# Side-chain requirements of a nanobody against a Hydrogenophaga tautomerase family protein

An acidic protein surface poses a chemical problem: its carboxylates are well solvated, so a binder must compensate for the water it displaces while also fitting the nonpolar groups between them. The site examined here, a largely helical face of a tautomerase family protein from Hydrogenophaga, mixes both kinds of group. All structures and binding effects described below were computed, and none was measured at the bench.

Target sequence: MPIIKFHVPDHPADDQALAQMADRIHEVCVGALQAQPDAIQLLIVPSRVLCGQPVYIEVLYREQPHRNAPVMAQLMQVLAAQSQAVFGATPRIRCIAVDQRLLHALH

Starting nanobody sequence: EVQLVESGGGLVQAGGSLGLSCSASGLTVSSAVMGWYRQAPGKQREFVARILRDGFTYYADTVKGRFTISRDNAKNTVYLQMNSLKPEDTAVYYCSSQEIGRFPYWGQGTLVTVSS

A model of the two together, with the target as the first chain:
Amino acid sequence: MPIIKFHVPDHPADDQALAQMADRIHEVCVGALQAQPDAIQLLIVPSRVLCGQPVYIEVLYREQPHRNAPVMAQLMQVLAAQSQAVFGATPRIRCIAVDQRLLHALH
Amino acid sequence: EVQLVESGGGLVQAGGSLGLSCSASGLTVSSAVMGWYRQAPGKQREFVARILRDGFTYYADTVKGRFTISRDNAKNTVYLQMNSLKPEDTAVYYCSSQEIGRFPYWGQGTLVTVSS
């Protein structure tokens, strides 16, 4: 991982805009987080907003010494810029570190 | 219907070179994330290389500096140039495509055997 979910209500973005966004996020995940390219997962999750900001981004990432506050801030800056460009909205972003020893996974 | 057809596999001596091709139909290679994966007998399929829609390329650590992914949009074809081949590179090589919101497509695979 990282696994990044964009919870987005009704959005006008077409597949070309989403593909460009996906490429930007993949780039920062490899460059800043040093993620293995094949470990990156990006999802759009349709939502119905009952209250709060319309765009919510959740990042699950494996805790690593190099994934410190400045690196995570760099990722969040890219995510916020992409959300503004593609959805016209400033997002709420939460990055949640996962301890590898507590993670049970199937590939 | 999307089809990916790999070619160029064969037997090569260690230290040698081999070029693989993936001809695509039913999609435009510049509109998808294209990639190469490989599977040795008894092992899981592993990532080798990918090329993003904007042309940036990424590689598994085990092949960096030796393998090069590229694409020719006019021929709708993706390539994997493999140099400095090692016996551990022996595998069936698969072409893949990933479009927004779709399951990935896979080719049939082409066998590469690297003899010592």

Residues are numbered sequentially along each chain, without an antibody numbering scheme. Every replacement was made in the nanobody, and each variant was built from and compared with the current lead, the best design up to that point.

## CDR2 and CDR3 along the acidic helix

The first variant was Arg50Leu + Arg53Asn, both in CDR2. Arg50 had hydrogen-bonded to target His26 and the Pro37 backbone and formed a salt bridge with Asp38, while Arg53 lay against target Ala19 and paired with Asp23. The variant came out behind in the prediction, with no reliable binding geometry. Losing two charges complementary to the site may have been responsible.

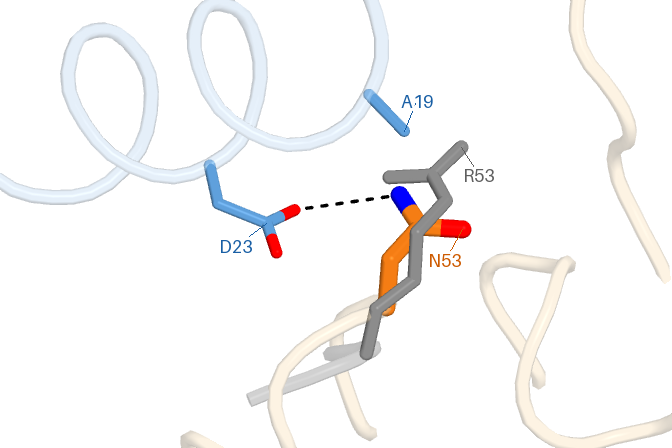
Arg53Asn beside target Ala19 and Asp23, with the old side chain in gray, the new one in orange and target residues in blue. In every panel, a dashed line is a polar contact in that particular model; the discussion ignores those that don't recur across predictions.

Leu52Ser + Arg53Val changed the same arginine and the adjacent leucine, which rested on target Asp23 and His26. This pair fell far behind and could not be placed confidently. Both side chains became shorter, plausibly sacrificing packing along with the salt bridge.

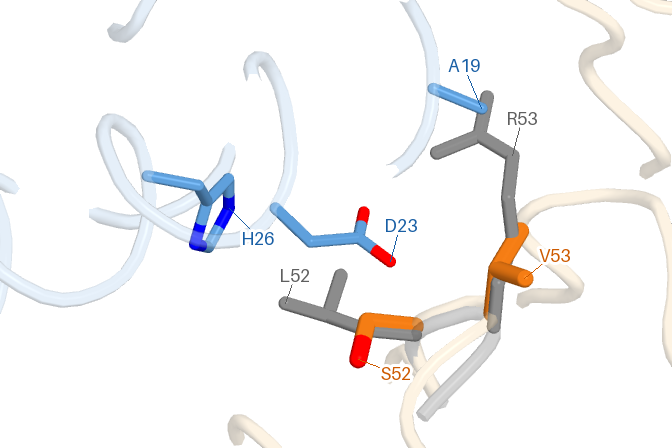
Leu52Ser + Arg53Val, laid onto the earlier design's pose, with target Ala19, Asp23 and His26.

Leu52Lys alone put a positive charge at that contact with target Asp23 and His26. It came out behind, and its pose was uncertain. Nearby acids evidently did not suffice to make lysine a good substitute for branched hydrocarbon.

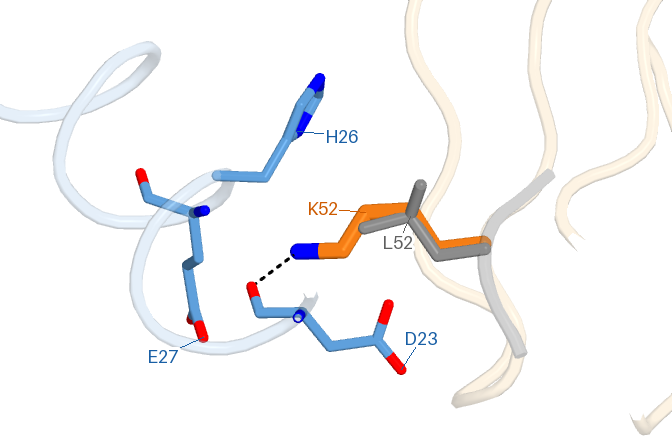
Leu52Lys near target Asp23, His26 and Glu27.

Arg53Lys + Ile100Pro altered the partner of target Asp23 and a CDR3 residue that touched target Asp15 and Ala19. The prediction put it far behind, without a dependable pose. Lysine kept the charge but has different hydrogen-bonding geometry, and proline restricts the backbone, so either could have contributed.

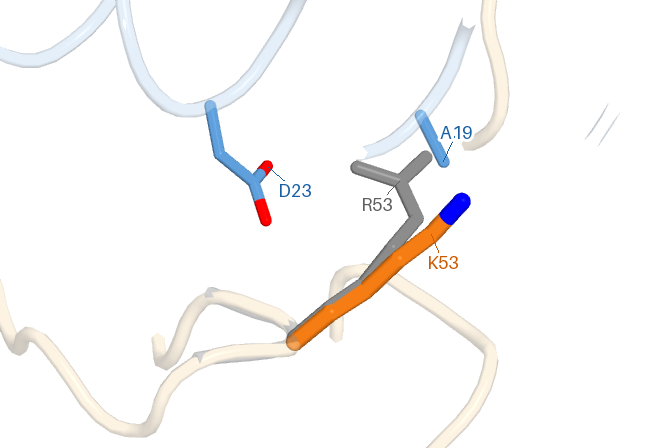
Arg53Lys, superimposed on the earlier design's pose, with target Ala19 and Asp23.

In Phe56Thr + Ile100Leu, a CDR2 ring lying on target Glu27 became a small polar group, and the isoleucine at target Asp15 and Ala19 became its isomer. The variant came out behind, with no well-defined complex. Reduced coverage of Glu27 and altered branching in CDR3 were both possible causes.

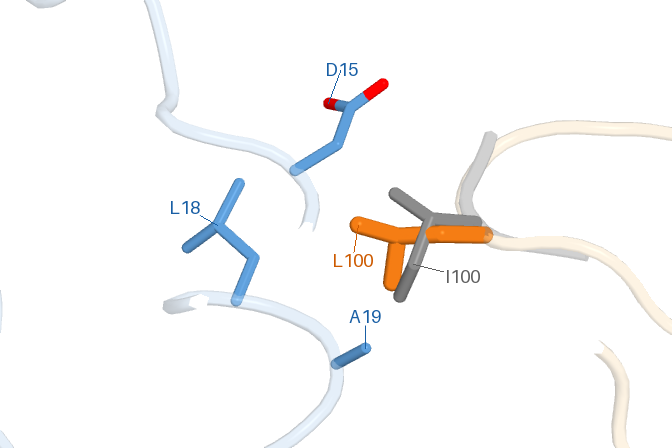
Ile100Leu beside target Asp15, Leu18 and Ala19.

Arg50Leu was next made alone, at the residue linking target His26, Pro37 and Asp38. It too finished behind and lacked a trustworthy pose. Leucine's side chain cannot form hydrogen bonds, suggesting that this position needed a polar group.

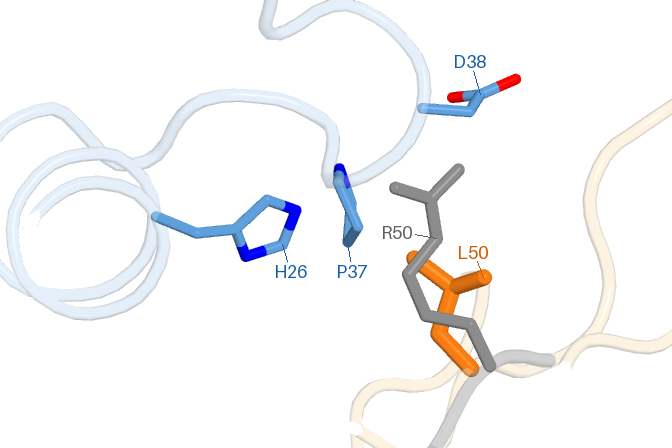
Arg50Leu with target His26, Pro37 and Asp38.

## The CDR2 turn and the surface around target His26

Asp54Arg + Tyr58Arg introduced two positive charges. Asp54 had formed a salt bridge with target Arg24 while lying near the like-charged Asp23, and Tyr58 had covered target His26, Val30 and Pro37. The pair came out far behind, and no convincing complex emerged. Arginine may have suited that largely nonpolar patch poorly, or been repelled by Arg24 at the other position.

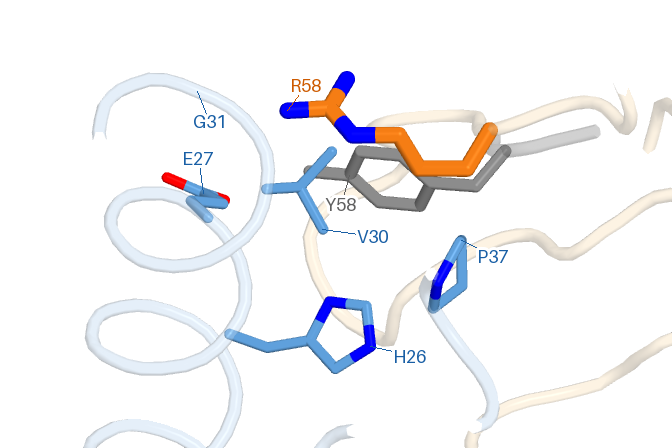
Tyr58Arg with target His26, Glu27, Val30, Gly31 and Pro37.

Asp54Asn neutralized the carboxylate between target Asp23 and Arg24 with little change in shape. It came out ahead in the prediction and became the current lead. Asn54 hydrogen-bonded to target Glu27 and made a backbone hydrogen bond with Asp23. Relief of repulsion, together with a new donor, apparently outweighed the lost salt bridge.

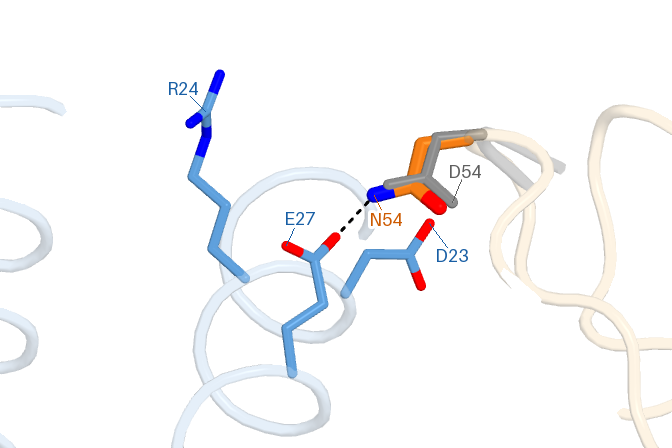
Asp54Asn among target Asp23, Arg24 and Glu27.

Phe56Met + Tyr58Phe changed the ring on target Glu27 and removed the hydroxyl from the ring spanning target His26, Glu27, Val30 and Pro37. The variant came out about level and was not retained. Met56 still touched Glu27 and Phe58 kept the other three contacts, although Asn54 lost its bond to Glu27. Broadly preserved packing may explain the tie.

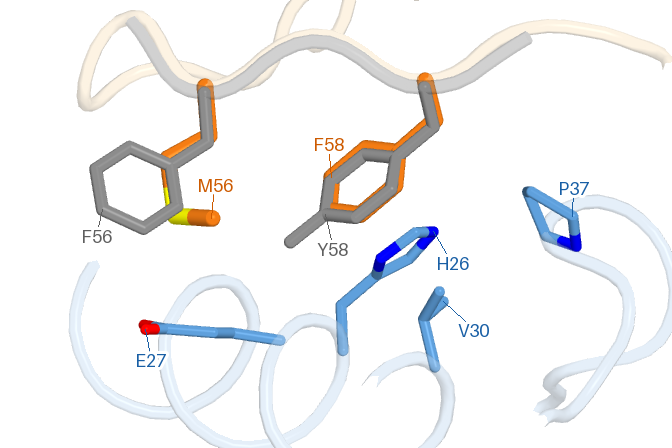
Phe56Met + Tyr58Phe against target His26, Glu27, Val30 and Pro37.

Arg53Met + Tyr58His took the charge from the partner of target Asp23 and placed a smaller, more polar ring at the Val30 and Pro37 patch. It ended far behind, with its placement unresolved. Both polar pairing and nonpolar coverage could have suffered.

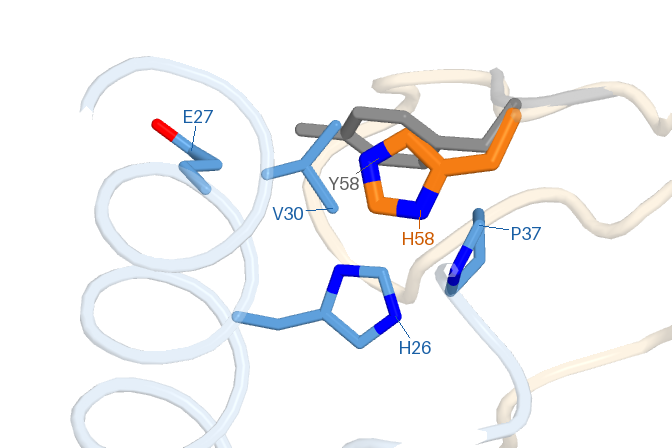
Tyr58His, laid onto the earlier design's pose, with target His26, Glu27, Val30 and Pro37.

Leu52Phe enlarged the side chain resting on target Asp23 and His26. The prediction left it far behind and offered no reliable pose. A rigid ring was perhaps too bulky for the space leucine occupied.

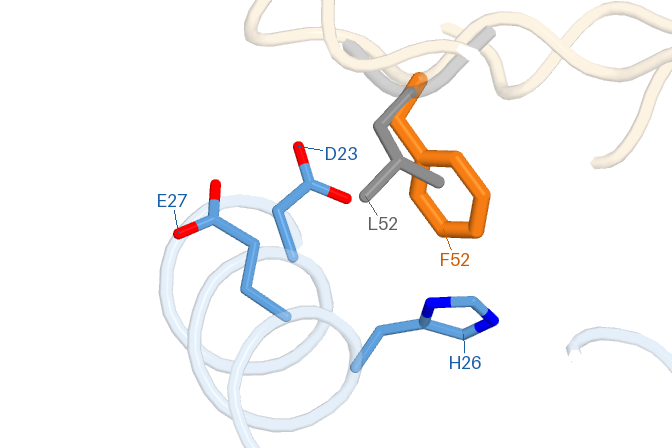
Leu52Phe near target Asp23, His26 and Glu27.

Phe56Arg + Tyr58Phe revisited the rings lying on target Glu27 and across His26, Val30 and Pro37. This variant came out ahead, and both replacements entered the current lead. Arg56 kept the packing on Glu27 and added a salt bridge, while Phe58 preserved the tyrosine's contacts. Because the level variant had differed only in carrying Met56, the advantage over it belonged to arginine, probably through charge pairing.

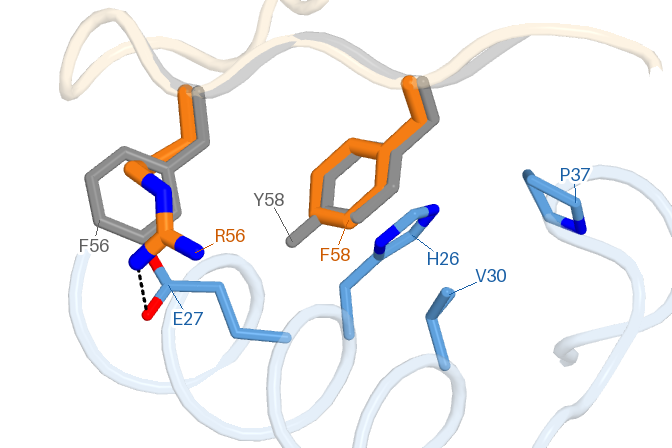
Phe56Arg + Tyr58Phe against target His26, Glu27, Val30 and Pro37.

## The surroundings of target Asp23 and Pro37

Val33Ile + Asn54Gly enlarged a CDR1 residue that only grazed target Asp23 and removed the amide that touched Asp23 and bonded to Glu27. It came out behind. Ile33 made no persistent target contact, Gly54 kept only the backbone hydrogen bond, and Arg53 stopped packing on Asp23, although Arg50 gained packing on target Asp38. Loss of the amide was a plausible but unisolated cause.

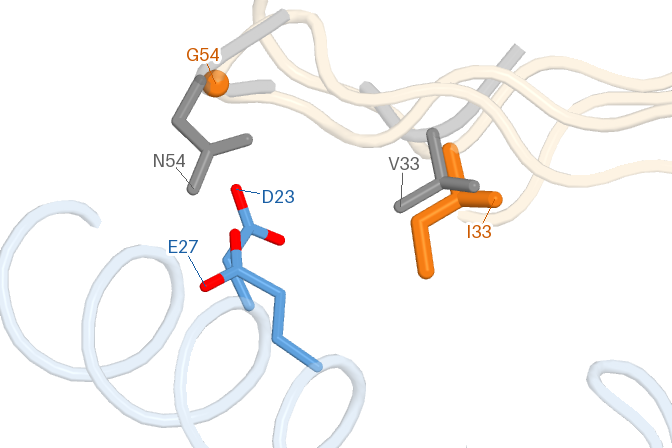
Val33Ile + Asn54Gly with target Asp23 and Glu27.

Phe58Met substituted a flexible chain for the ring over target His26, Glu27, Val30 and Pro37. In the prediction it dropped far behind. Methionine reached the same residues, but Asn54 lost packing on target Asp23, as did Ile100 on target Leu18. These changes hardly explained so large an effect; a flat ring may have seated the whole nanobody better.

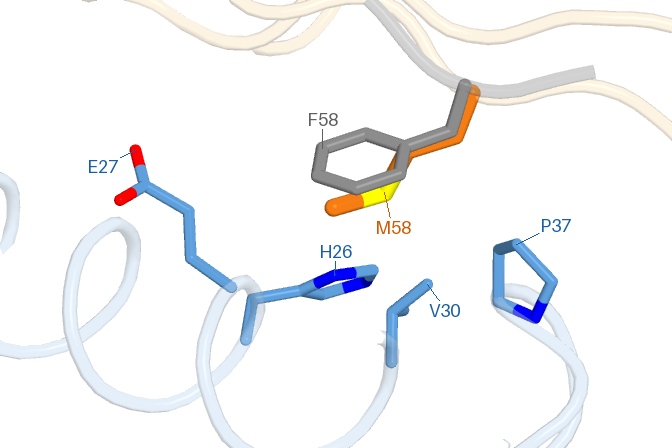
Phe58Met over target His26, Glu27, Val30 and Pro37.

Leu52Ala cut the contact with target Asp23 and His26 back to a methyl group. The variant came out behind. Ala52 scarcely reached Asp23, Arg50 left target Pro37 and packed on His26, and Asn54 lost its backbone bond to Asp23. Leucine thus seemed to support its neighbors as well as fill space.

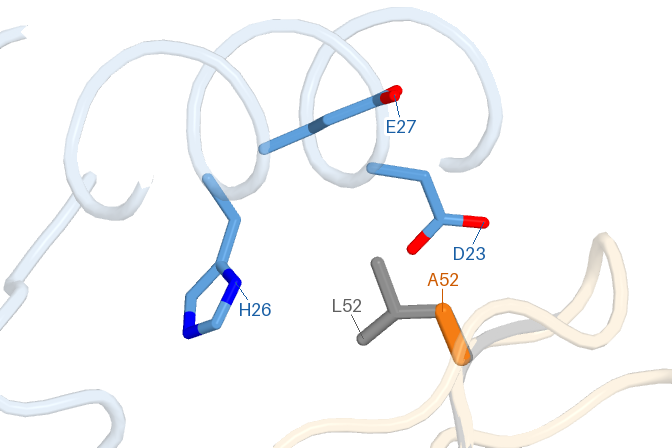
Leu52Ala near target Asp23, His26 and Glu27.

Arg53Thr + Phe58Gly shortened the residue at target Ala19 and Asp23 and deleted the ring over the Val30 and Pro37 patch. It finished far behind, with no credible pose, presumably because two separate contact areas were stripped at once.

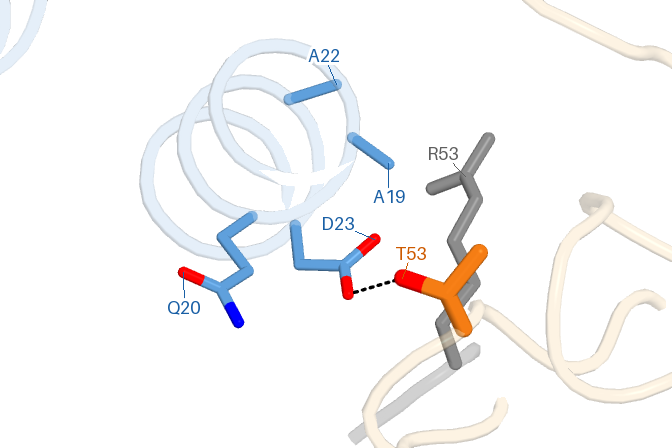
Arg53Thr with target Ala19, Gln20, Ala22 and Asp23.

Arg50Gln + Arg53His replaced both original CDR2 arginines. In the current lead, Arg50 contacted target His26 and Pro37 but no longer bridged to Asp38, while Arg53 lay on target Ala19 and paired with Asp23. The variant came out far ahead in the prediction and became the current lead. Gln50 kept the hydrogen bond to His26 but released Pro37. His53 retained the packing and the backbone bond, with a side-chain hydrogen bond to Asp23 in place of the salt bridge. Shorter polar groups may have made these bonds at a lower cost in desolvation and flexibility, though neither replacement was tested alone.

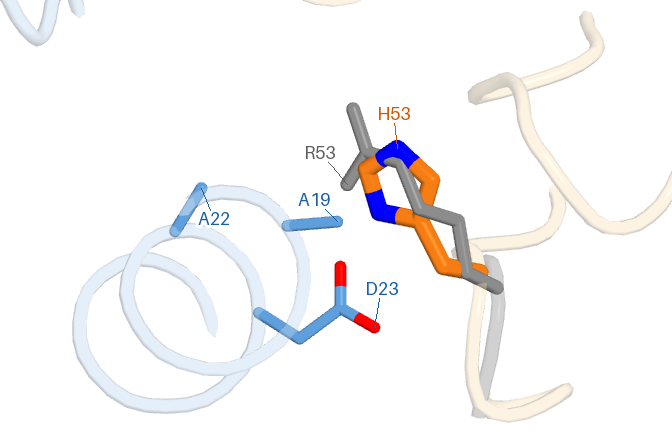
Arg53His beside target Ala19, Ala22 and Asp23.

Phe58Arg + Tyr59Glu charged both the position covering target His26, Glu27, Val30 and Pro37 and a neighbor that merely brushed Pro37. The pair fell far behind and had no secure placement. Loss of the ring and an added carboxylate near an acidic surface were both plausible liabilities.

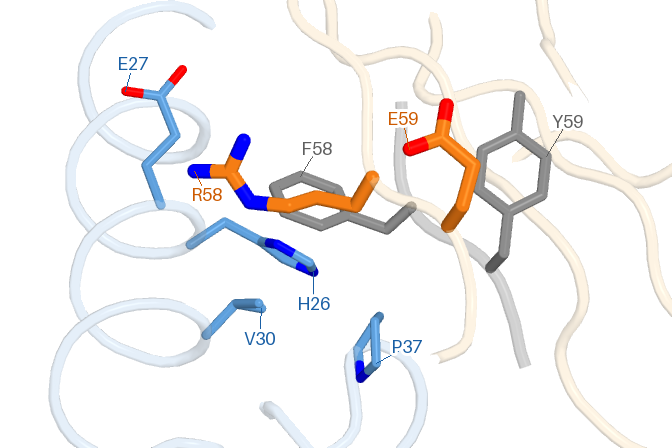
Phe58Arg + Tyr59Glu with target His26, Glu27, Val30 and Pro37.

Phe58Leu placed a branched hydrocarbon on the same patch. It came out far behind. Leu58 touched target Val30 and Pro37 but lost His26 and Glu27, although Leu52 gained contact with Glu27. As with methionine, hydrophobicity alone appeared insufficient.

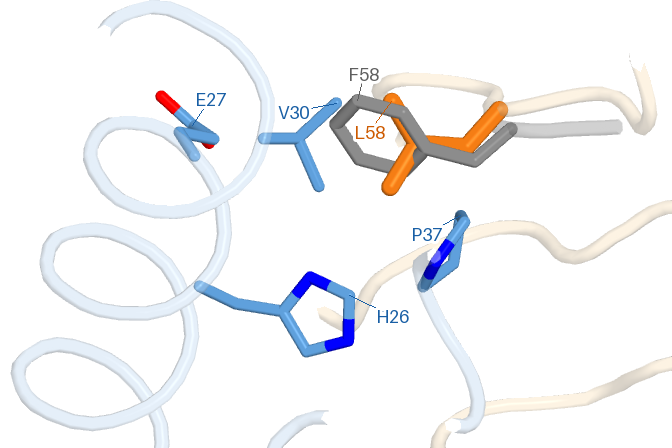
Phe58Leu over target His26, Glu27, Val30 and Pro37.

## What the target asks of a binder

The best design carried Arg50Gln + Arg53His + Asp54Asn + Phe56Arg + Tyr58Phe. It came out far ahead of the starting nanobody in the prediction, with a confidently modelled interface.

Final nanobody sequence: EVQLVESGGGLVQAGGSLGLSCSASGLTVSSAVMGWYRQAPGKQREFVAQILHNGRTFYADTVKGRFTISRDNAKNTVYLQMNSLKPEDTAVYYCSSQEIGRFPYWGQGTLVTVSS

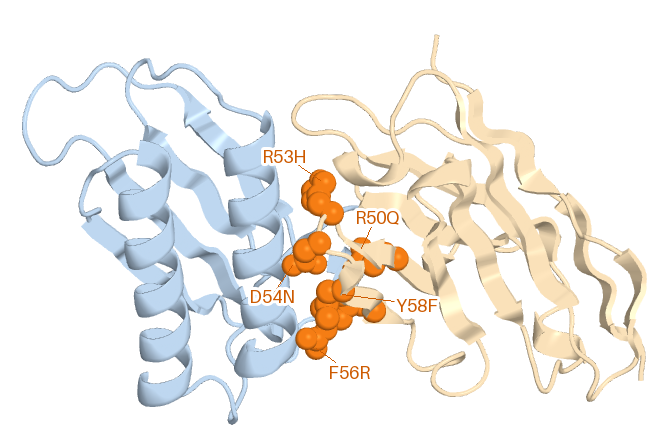
The final complex, with the target in pale blue, the nanobody in pale orange and side chains that differ from the start as orange spheres.

The predictions favored an interface carried by CDR2. Position 58 called for a six-membered aromatic ring across target His26, Glu27, Val30 and Pro37, and position 52 for a leucine-sized hydrocarbon against target Asp23 and His26. Around these, the preferred groups were hydrogen-bond partners: Gln50 for target His26, His53 for target Asp23 and Asn54 for target Glu27, with Arg56 adding a salt bridge to Glu27. At the margins, framework Phe47 lay on target Pro37 and Asp38, and Ile100 on target Asp15, Leu18 and Ala19, although neither was varied alone.

The predictions disfavored a nonaromatic residue at nanobody position 58, a tiny, bulky or charged one at 52, leucine at 50 and a carboxylate at 54. Despite the acidity of the site, they rewarded well-placed hydrogen bonds and close shape fit more consistently than added positive charge.